# Changing a nanobody against a Flavobacterium DUF1508 protein

The starting design is a 126-residue nanobody that sits against a helix and the neighbouring loops and strands of its target, a DUF1508 domain-containing protein from Flavobacterium. All structures and binding outcomes here are computed predictions, not laboratory measurements.

Target: MGTFVISKRFDDRYKFVFTSRKGKTIFTSPSMELKMECEDSIEAIKANIEKYTYVKSRAANGKYFFKMMLEEIVIATSRKYTTPLLLEKGIDEIIRTAVKSDVLDFTMNEFVFPD

Starting design: QVQLVESGGALVQPGGSLRLSCAASGFPIAYNSMRWYRQAPGKEREWVAAISPVKRRTTYEDSVKGRFTISRDDARNTVYLQMNSLKPEDTAVYYCAARDRFLPDGVPIFLLSLHWGQGTQVTVSS

Modelled complex:
Amino acid sequence: MGTFVISKRFDDRYKFVFTSRKGKTIFTSPSMELKMECEDSIEAIKANIEKYTYVKSRAANGKYFFKMMLEEIVIATSRKYTTPLLLEKGIDEIIRTAVKSDVLDFTMNEFVFPD
Amino acid sequence: QVQLVESGGALVQPGGSLRLSCAASGFPIAYNSMRWYRQAPGKEREWVAAISPVKRRTTYEDSVKGRFTISRDDARNTVYLQMNSLKPEDTAVYYCAARDRFLPDGVPIFLLSLHWGQGTQVTVSS
């Protein structure tokens, strides 16, 4: 069962990731100005999961990744995978579990340096 | 062509109220996240309020919560900002913006570009 995680960046923008059962990132959203945009995007992904396609590619270092697409629009980019089989497992976890996945809000996490 | 026109800005005393309007033309707002921003003299433009399409969820910048209310009338293609309990620090040019389009069948398009209005001046002074 995967999980969506919303977090606040240090530049006060927001992003979300979809993580595997083991907590590894499967894909990452673009940065967004508002937390509500992350929430709306996650709801839209869940409601339209069957409409996305996954364009697979090789990175310059030989690893594999995919882009999650709605028509011509890149919705998210995956982490780099070492094998095509692992990439396919990542895609399968999205298709199988994203609709029922929990959404965790980590936007109150702040990094505090001791002086 | 896409156009947003704000109106309703005025000079008011502290504690007063104003209602801003944003009339959109060239596209139906029903499929967009609509927002208000403001820019005080010498400051960067800051987000104030947003209202989502479809479910009409609202969110506000902390300093205006409980005082400002964003609403939309999709039939009139217009967005509003009701501003109550106005303070001198609310003095700014207020801008309407449109973002995050959905297709008519409910499929989201994450549009990163914003369409901006020209702004309307709000001045809160005794």
């Amino acid at each position: 069962m995967g999980t969506f995680v919303i977090s606040k960046r240090f530049d006060d923008r927001y992003k979300f990731v979809f993580t595997s059962r083991k907590g590894k990132t499967i894909f990452t959203s673009p940065s967004m100005e508002l937390k509500m945009e992350c929430e709306d995007s996650i709801e839209a992904i869940k409601a339209n999961i069957e409409k996305y396609t996954y364009v697979k590619s090789r990175a310059a270092n030989g690893k594999y990744f995919f882009k999650m697409m709605l028509e011509e629009i890149v919705i998210a980019t995956s982490r780099k995978y070492t094998t095509p089989l692992l990439l396919e497992k990542g895609i399968d976890e999205i298709i199988r579990t994203a609709v029922k996945s929990d959404v965790l809000d980590f936007t109150m996490n702040e990094f505090v340096f001791p002086d | 062509q896409v156009q947003l026109v704000e109106s309703g800005g005025a000079l008011v005393q502290p504690g007063g109220s104003l209602r801003l309007s944003c009339a959109a033309s060239g596209f139906p707002i029903a499929y967009n996240s609509m927002r208000w921003y403001r820019q005080a003299p010498g400051k960067e433009r800051e987000w104030v309020a947003a209202i989502s399409p479809v479910k009409r969820r609202t969110t506000y910048e902390d300093s205006v919560k409980g005082r400002f209310t964003i609403s939309r009338d999709d039939a009139r293609n217009t967005v509003y900002l009701q501003m109550n309990s106005l303070k001198p620090e609310d003095t700014a040019v207020y801008y309407c913006a449109a973002r995050d389009r959905f297709l008519p069948d409910g499929v989201p398009i994450f549009l990163l570009s914003l369409h901006w209005g020209q702004g309307t001046q709000v001045t809160v002074s005794s």

Residues are numbered sequentially along each chain, not by an antibody scheme. The nanobody meets an acidic surface with basic side chains: Arg35 in CDR1 forms salt bridges with target Glu33 and Glu37, and Arg99 in CDR3 also pairs with Glu37. From CDR2, Lys55 reaches target Glu43, while Arg57 reaches Glu39, Asp40 and Glu43.

In the binder's framework, Tyr37 hydrogen-bonds to target Glu33 and Trp47 rests on target Leu34. Binder Ser52 and Thr59 cover target Met36, and binder Val107 lies against target Lys51 and Leu70.

Each candidate changes the binder and is compared with the template, the best design so far.

## Candidate 1

Does changing Arg57 to Val, Asp100 to Phe and Pro108 to Ser reduce binding? Yes, predicted binding falls, and the starting design remains the template.

Valine cannot make the salt bridges that Arg57 forms with target Glu39, Asp40 and Glu43, which is a plausible cost. However, the candidate cannot be placed reliably on the target, and the two CDR3 changes may share the blame.

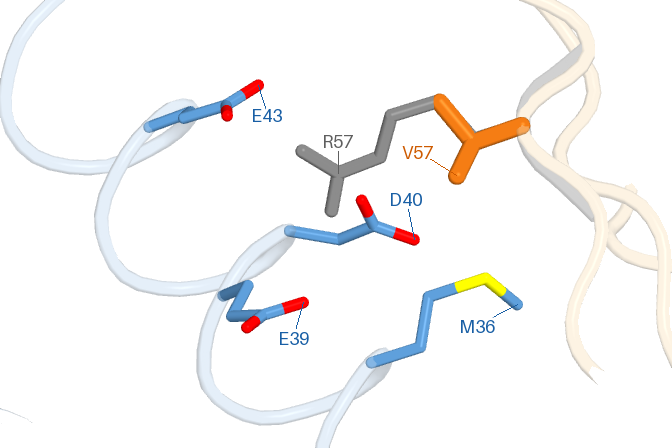
Arg57 to Val, laid onto the template's pose, with the old side chain gray, the new one orange and target Met36, Glu39, Asp40 and Glu43 blue. Each close-up shows one of several predicted models, with close polar atoms joined by dashes; the description keeps to bonds found in a majority of the models.

## Candidate 2

Would changing Arg35 to Ser, Gly106 to Asp and Pro108 to Ile make a stronger or a weaker binder? Weaker, by prediction, so the changes are dropped.

Serine lacks the charge and reach that pair Arg35 with target Glu33 and Glu37. Binder Gly106 and Pro108 only graze the target, but glycine and proline often set a loop's shape. No dependable pose emerges to distinguish these explanations.

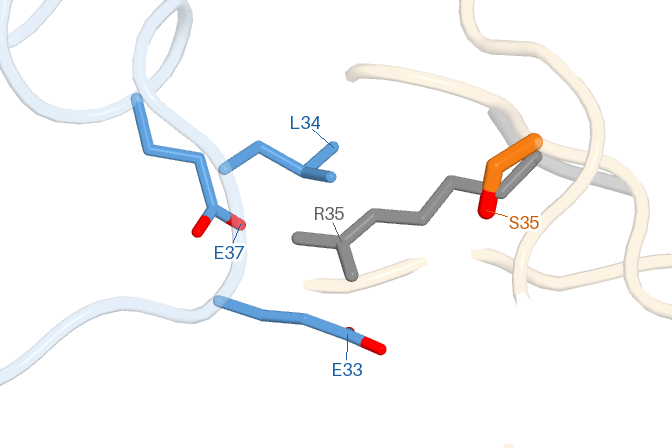
Arg35 to Ser, laid onto the template's pose beside target Glu33, Leu34 and Glu37.

## Candidate 3

What does changing Asn32 to Tyr do to binding? Nothing notable; predicted binding holds steady, and the template stays.

Neither side chain at this CDR1 position keeps in contact with the target. Elsewhere, binder Arg57 trades its salt bridge to target Glu43 for packing against Met36, and binder Phe110 meets target Pro30, with no evident net benefit.

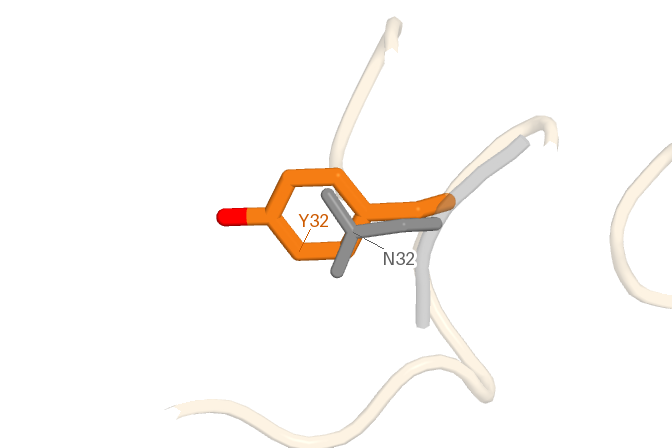
Asn32 to Tyr, with no target residue near enough to draw.

## Candidate 4

Should changing Asp100 to Arg be avoided? Not necessarily; it is predicted to be neutral, though it is not carried forward.

Asp100 in CDR3 sits near target Glu37, which is also negative. Arginine removes that pairing but finds no lasting partner, while binder Ala50 and Leu111 gain contacts with target Met36 and Pro30, respectively. The apparent repulsion probably costs little.

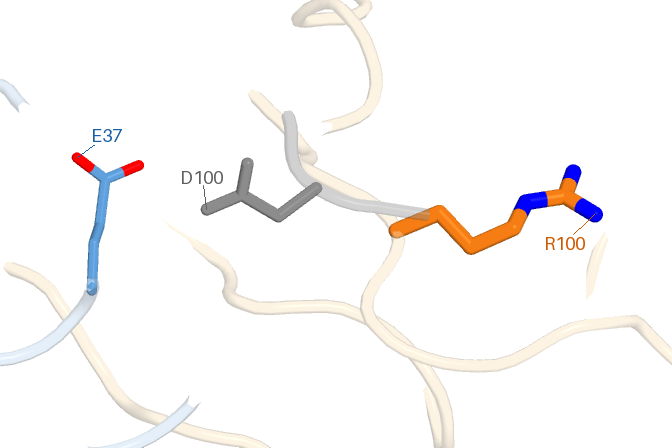
Asp100 to Arg, shown with target Glu37.

## Candidate 5

Does changing Phe110 to Tyr reduce binding? No, it greatly increases predicted binding, and this candidate becomes the template.

Phe110 in CDR3 only brushes target Ser41. With tyrosine, the nanobody shifts, and the ring nestles among target Phe16, Ser29, Pro30, Met32 and Ser41, with a hydrogen bond to the backbone of Ile75. Binder Pro108 now presses against target Ser41 and Ile45, and the backbone of binder Gly106 hydrogen-bonds to target Tyr52.

Tyrosine differs only by a hydroxyl. That group likely anchors the ring in a largely nonpolar site that offers a backbone partner, helping the surrounding loop settle.

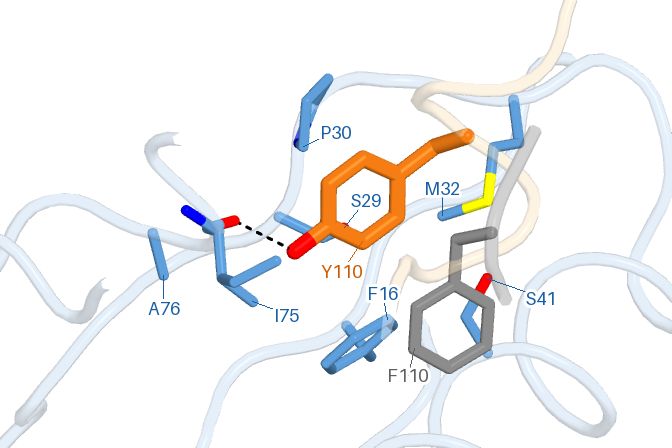
Phe110 to Tyr, with the old binder laid onto the new pose among target Phe16, Ser29, Pro30, Met32, Ser41, Ile75 and Ala76.

## Candidate 6

Would changing Ser33 to Asp, Arg99 to Lys and Asp105 to Arg give stronger or weaker binding? Stronger, the prediction suggests, and all three join the template.

Binder Lys99 preserves the salt bridge with target Glu37. Position 105 in CDR3 goes from skimming target Asn48 and Lys51 to skimming Leu70, and its neighbour Pro104 gains packing against target Ile73. In CDR1, Asp33 replaces a lightly touching serine and puts a negative charge near target Asp40, which looks unfavorable. The new packing may help, but no single change can take the credit.

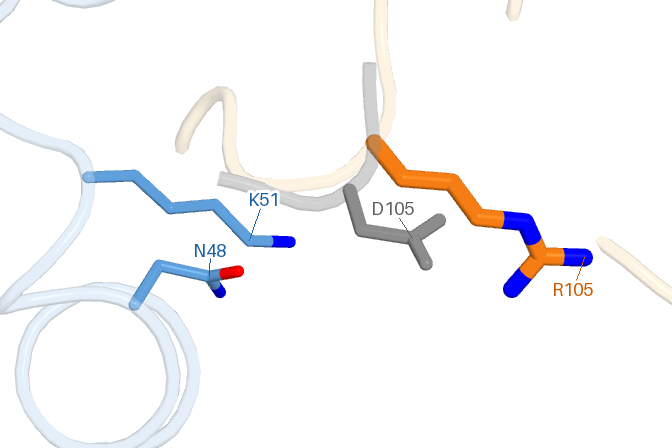
Asp105 to Arg, shown with target Asn48 and Lys51.

## Candidate 7

What does changing Pro53 to Phe, Val54 to Arg and Arg101 to Ile do to binding? It sharply weakens predicted binding, and the template stands.

Positions 53 and 54 in CDR2 and 101 in CDR3 have no persistent target contact before or after, so contacts do not explain the loss. An effect on loop shape, perhaps from removing the proline, is possible.

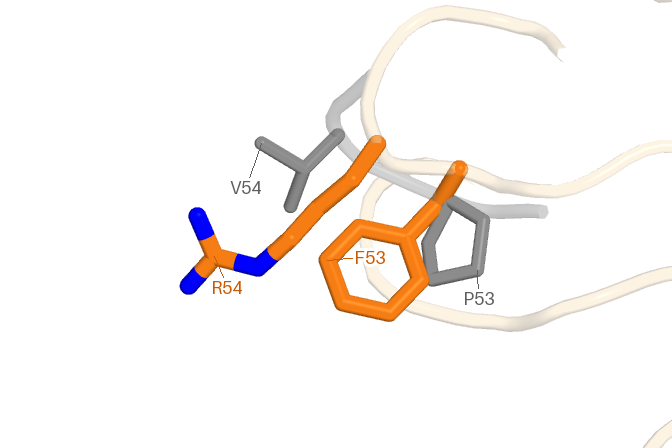
Val54 to Arg and Pro53 to Phe, with no target residue close enough to show.

## Candidate 8

Should changing Phe102 to Ile be avoided? Not necessarily; computed binding is about the same, and the template keeps Phe102.

Neither hydrophobic side chain holds onto the target from this CDR3 position, so the aromatic ring seems dispensable. Binder Lys55 gains packing against target Glu43 without a clear payoff.

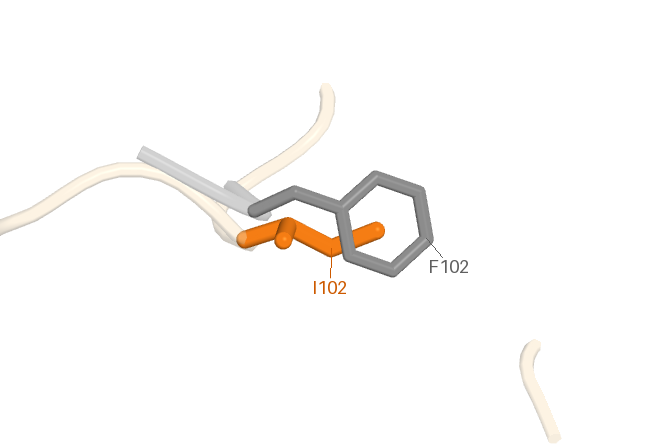
Phe102 to Ile, with no target residue within drawing range.

## Candidate 9

Does changing Val54 to Arg, Phe102 to Ile and Leu114 to Ile reduce binding? Yes, modelled binding drops, and none of the changes is kept.

Unlike valine, Arg54 reaches target Glu43, lying against it and forming a salt bridge. CDR3 positions 102 and 114 still make no steady contact, so the contacts leave the decline unexplained. Since Phe102 to Ile is neutral alone, suspicion falls on the other changes or on the combination.

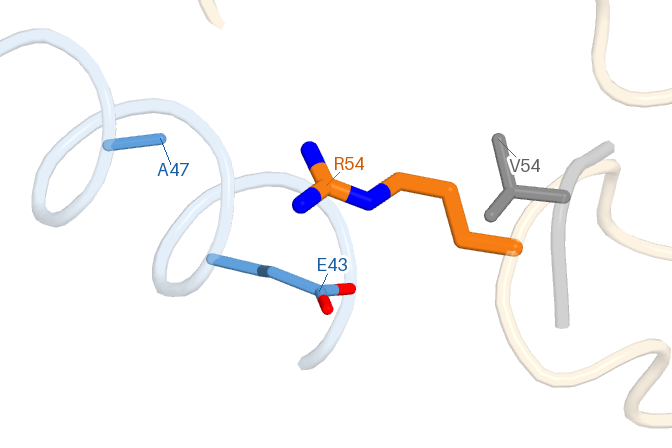
Val54 to Arg, with the old binder laid onto the new pose near target Glu43 and Ala47.

## Candidate 10

Would changing Pro104 to Ile make a stronger or a weaker binder? Weaker, according to the prediction, so the proline stays.

Pro104 in CDR3 rests on target Ile73, and isoleucine extends that contact to Leu70 and Glu71. The nanobody moves, adding hydrogen bonds between binder Arg105 and target Lys51, and packing between binder Val107 and target Asn48. However, binder Gly106 loses its hydrogen bond to target Tyr52, and binder Pro108 and Arg35 lose their packing against target Ser41 and Glu37, respectively. Proline's rigid ring may preserve a loop shape worth more than the added contacts.

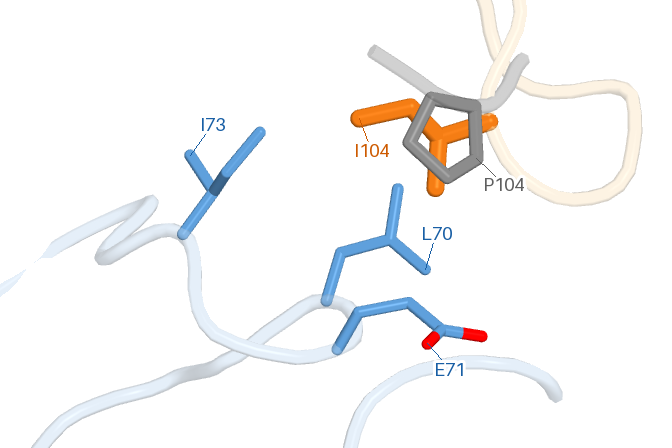
Pro104 to Ile beside target Leu70, Glu71 and Ile73.

## Candidate 11

What does changing Arg35 to Asn, Tyr110 to Trp and Leu111 to Phe do to binding? It severely weakens predicted binding, and the candidate is set aside.

No reliable pose is found, so only the old contacts offer clues. Asparagine cannot replace the salt bridges to target Glu33 and Glu37. Tryptophan is bulkier than tyrosine and lacks the hydroxyl that suits the backbone of target Ile75, while phenylalanine may fit against Ile75 less well than leucine. Any of these could contribute.

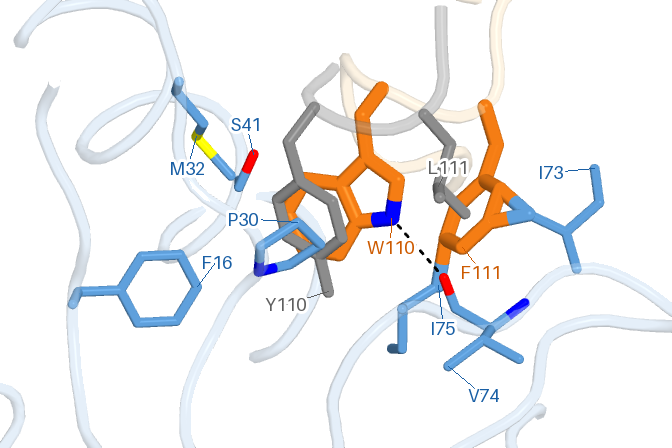
Tyr110 to Trp and Leu111 to Phe, shown with target Phe16, Pro30, Met32, Ser41, Ile73, Val74 and Ile75.

## Candidate 12

Should the combination of Thr59 to Pro, Pro104 to Leu and Tyr110 to Arg be avoided? Yes, binding is expected to drop, and the template is unchanged.

Pro59 in CDR2 still covers target Met36. In CDR3, Leu104 lets go of target Ile73, and Arg110 keeps none of tyrosine's contacts. The pose shifts, and binder Gly106 loses its hydrogen bond to target Tyr52. Emptying the tyrosine's largely nonpolar site is a likely cause, though that change is not tested alone.

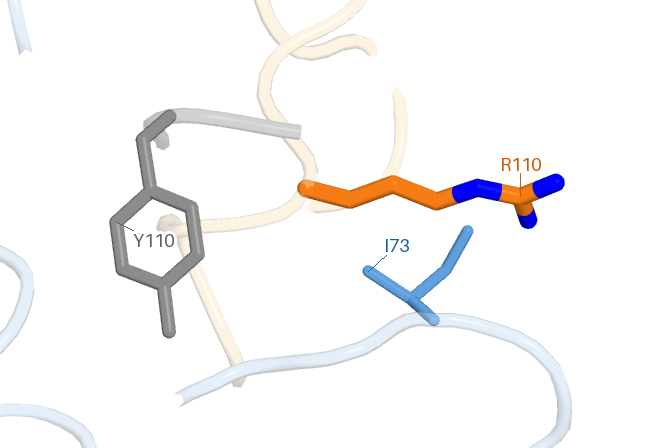
Tyr110 to Arg, with the old binder laid onto the new pose and target Ile73 drawn.

## Candidate 13

Does changing Lys55 to Gly, Asp100 to Glu and Leu111 to Gly reduce binding? Yes, it lowers computed binding, so the template is retained.

The glycines remove Lys55's light touch on target Glu43 and Leu111's packing against target Ile75, while position 100 has no steady partner either way. Binder Pro104 also leaves target Ile73. New contacts from binder Arg105 and Val107 apparently do not make up for the lost packing.

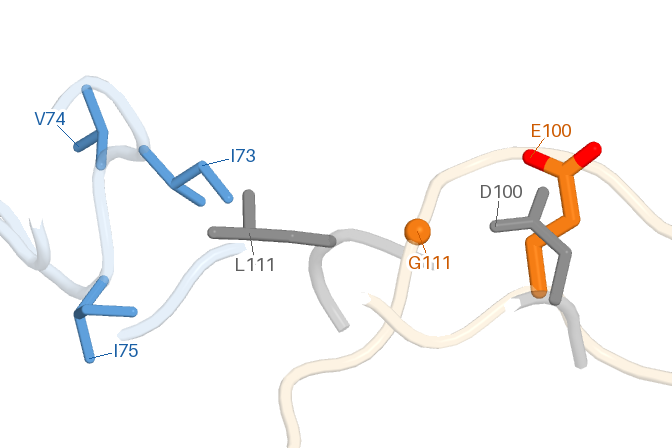
Leu111 to Gly and Asp100 to Glu, shown with target Ile73, Val74 and Ile75.

## Candidate 14

Would Val54 to Arg alone give stronger or weaker binding? Neither; it is predicted to be about equivalent and is not adopted.

This time Arg54, like valine, makes no lasting contact, so its salt bridge to target Glu43 in candidate 9 is not dependable. The losses in candidates 7 and 9 probably arise from their other changes or from the combinations.

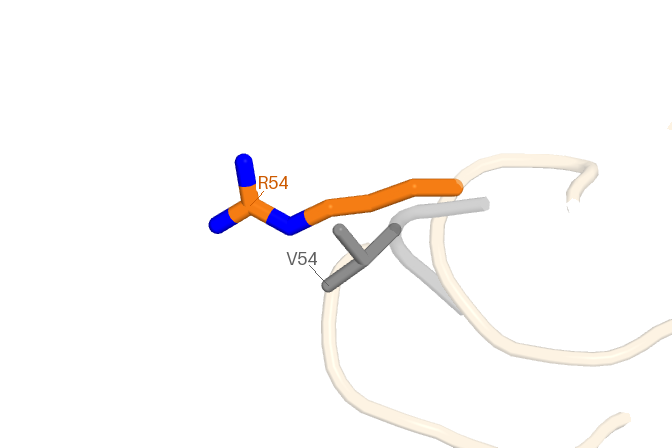
Val54 to Arg, with no target residue close enough to appear.

## Candidate 15

What does Leu111 to Gly alone do to binding? It greatly weakens predicted binding, and the leucine stays.

Without a side chain, this CDR3 position loses target Ile75, and the nanobody shifts. Binder Pro104 leaves target Ile73, binder Gly106 loses its bond to target Tyr52, and binder Arg35 no longer lies against target Glu37. New contacts, including binder Ile109 against target Ile73, do not compensate.

Leucine probably braces the loop against the target's hydrophobic strand, whereas glycine leaves a gap and adds flexibility. This also fits candidate 13, although why that loss is smaller is unclear.

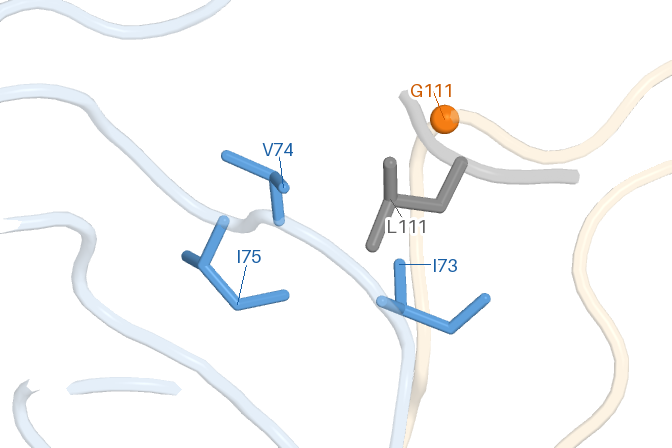
Leu111 to Gly beside target Ile73, Val74 and Ile75.

## The final design

The best design is candidate 6, which carries Ser33 to Asp, Arg99 to Lys, Asp105 to Arg and Phe110 to Tyr. It is predicted to bind far better than the start, with moderate confidence in the modelled interface.

Final design: QVQLVESGGALVQPGGSLRLSCAASGFPIAYNDMRWYRQAPGKEREWVAAISPVKRRTTYEDSVKGRFTISRDDARNTVYLQMNSLKPEDTAVYYCAAKDRFLPRGVPIYLLSLHWGQGTQVTVSS

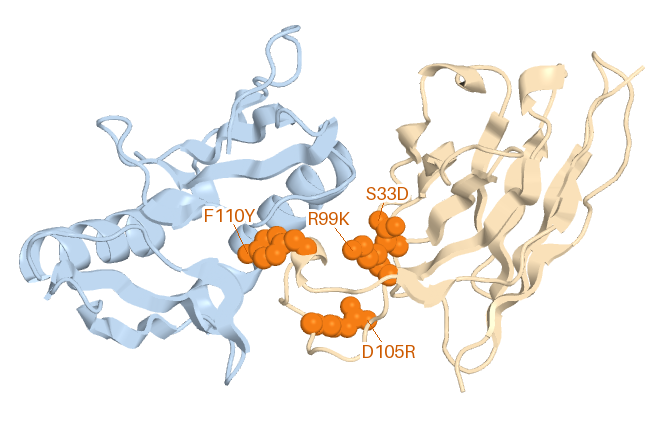
The final complex, with the target pale blue, the binder pale orange and the side chains that differ from the start as orange spheres.

## What this target wants from a binder

The predictions favor a CDR3 anchored by tyrosine at 110, whose ring packs among target residues while it hydrogen-bonds to the backbone of target Ile75, and by leucine at 111 against the same residue. They also prefer proline to isoleucine at 104. Single changes support all three choices. Binder Gly106, Pro108 and Ile109 extend this surface to target Tyr52, Ile45, Ser41 and Glu37.

Opposite the acidic patch, the favored design keeps basic side chains at binder positions 35, 57 and 99, although these are changed only in combinations. Binder Tyr37 and Trp47 add aromatic contacts with target Glu33 and Leu34. The single changes tried at binder positions 32, 54, 100 and 102 make little predicted difference.

The predictions argue against stripping the side chain from Leu111, and against combinations that replace Tyr110, Arg35 or Arg57. They also discourage changing several loop residues at once merely because none touches the target, or adding contacts at the expense of those that seat CDR3.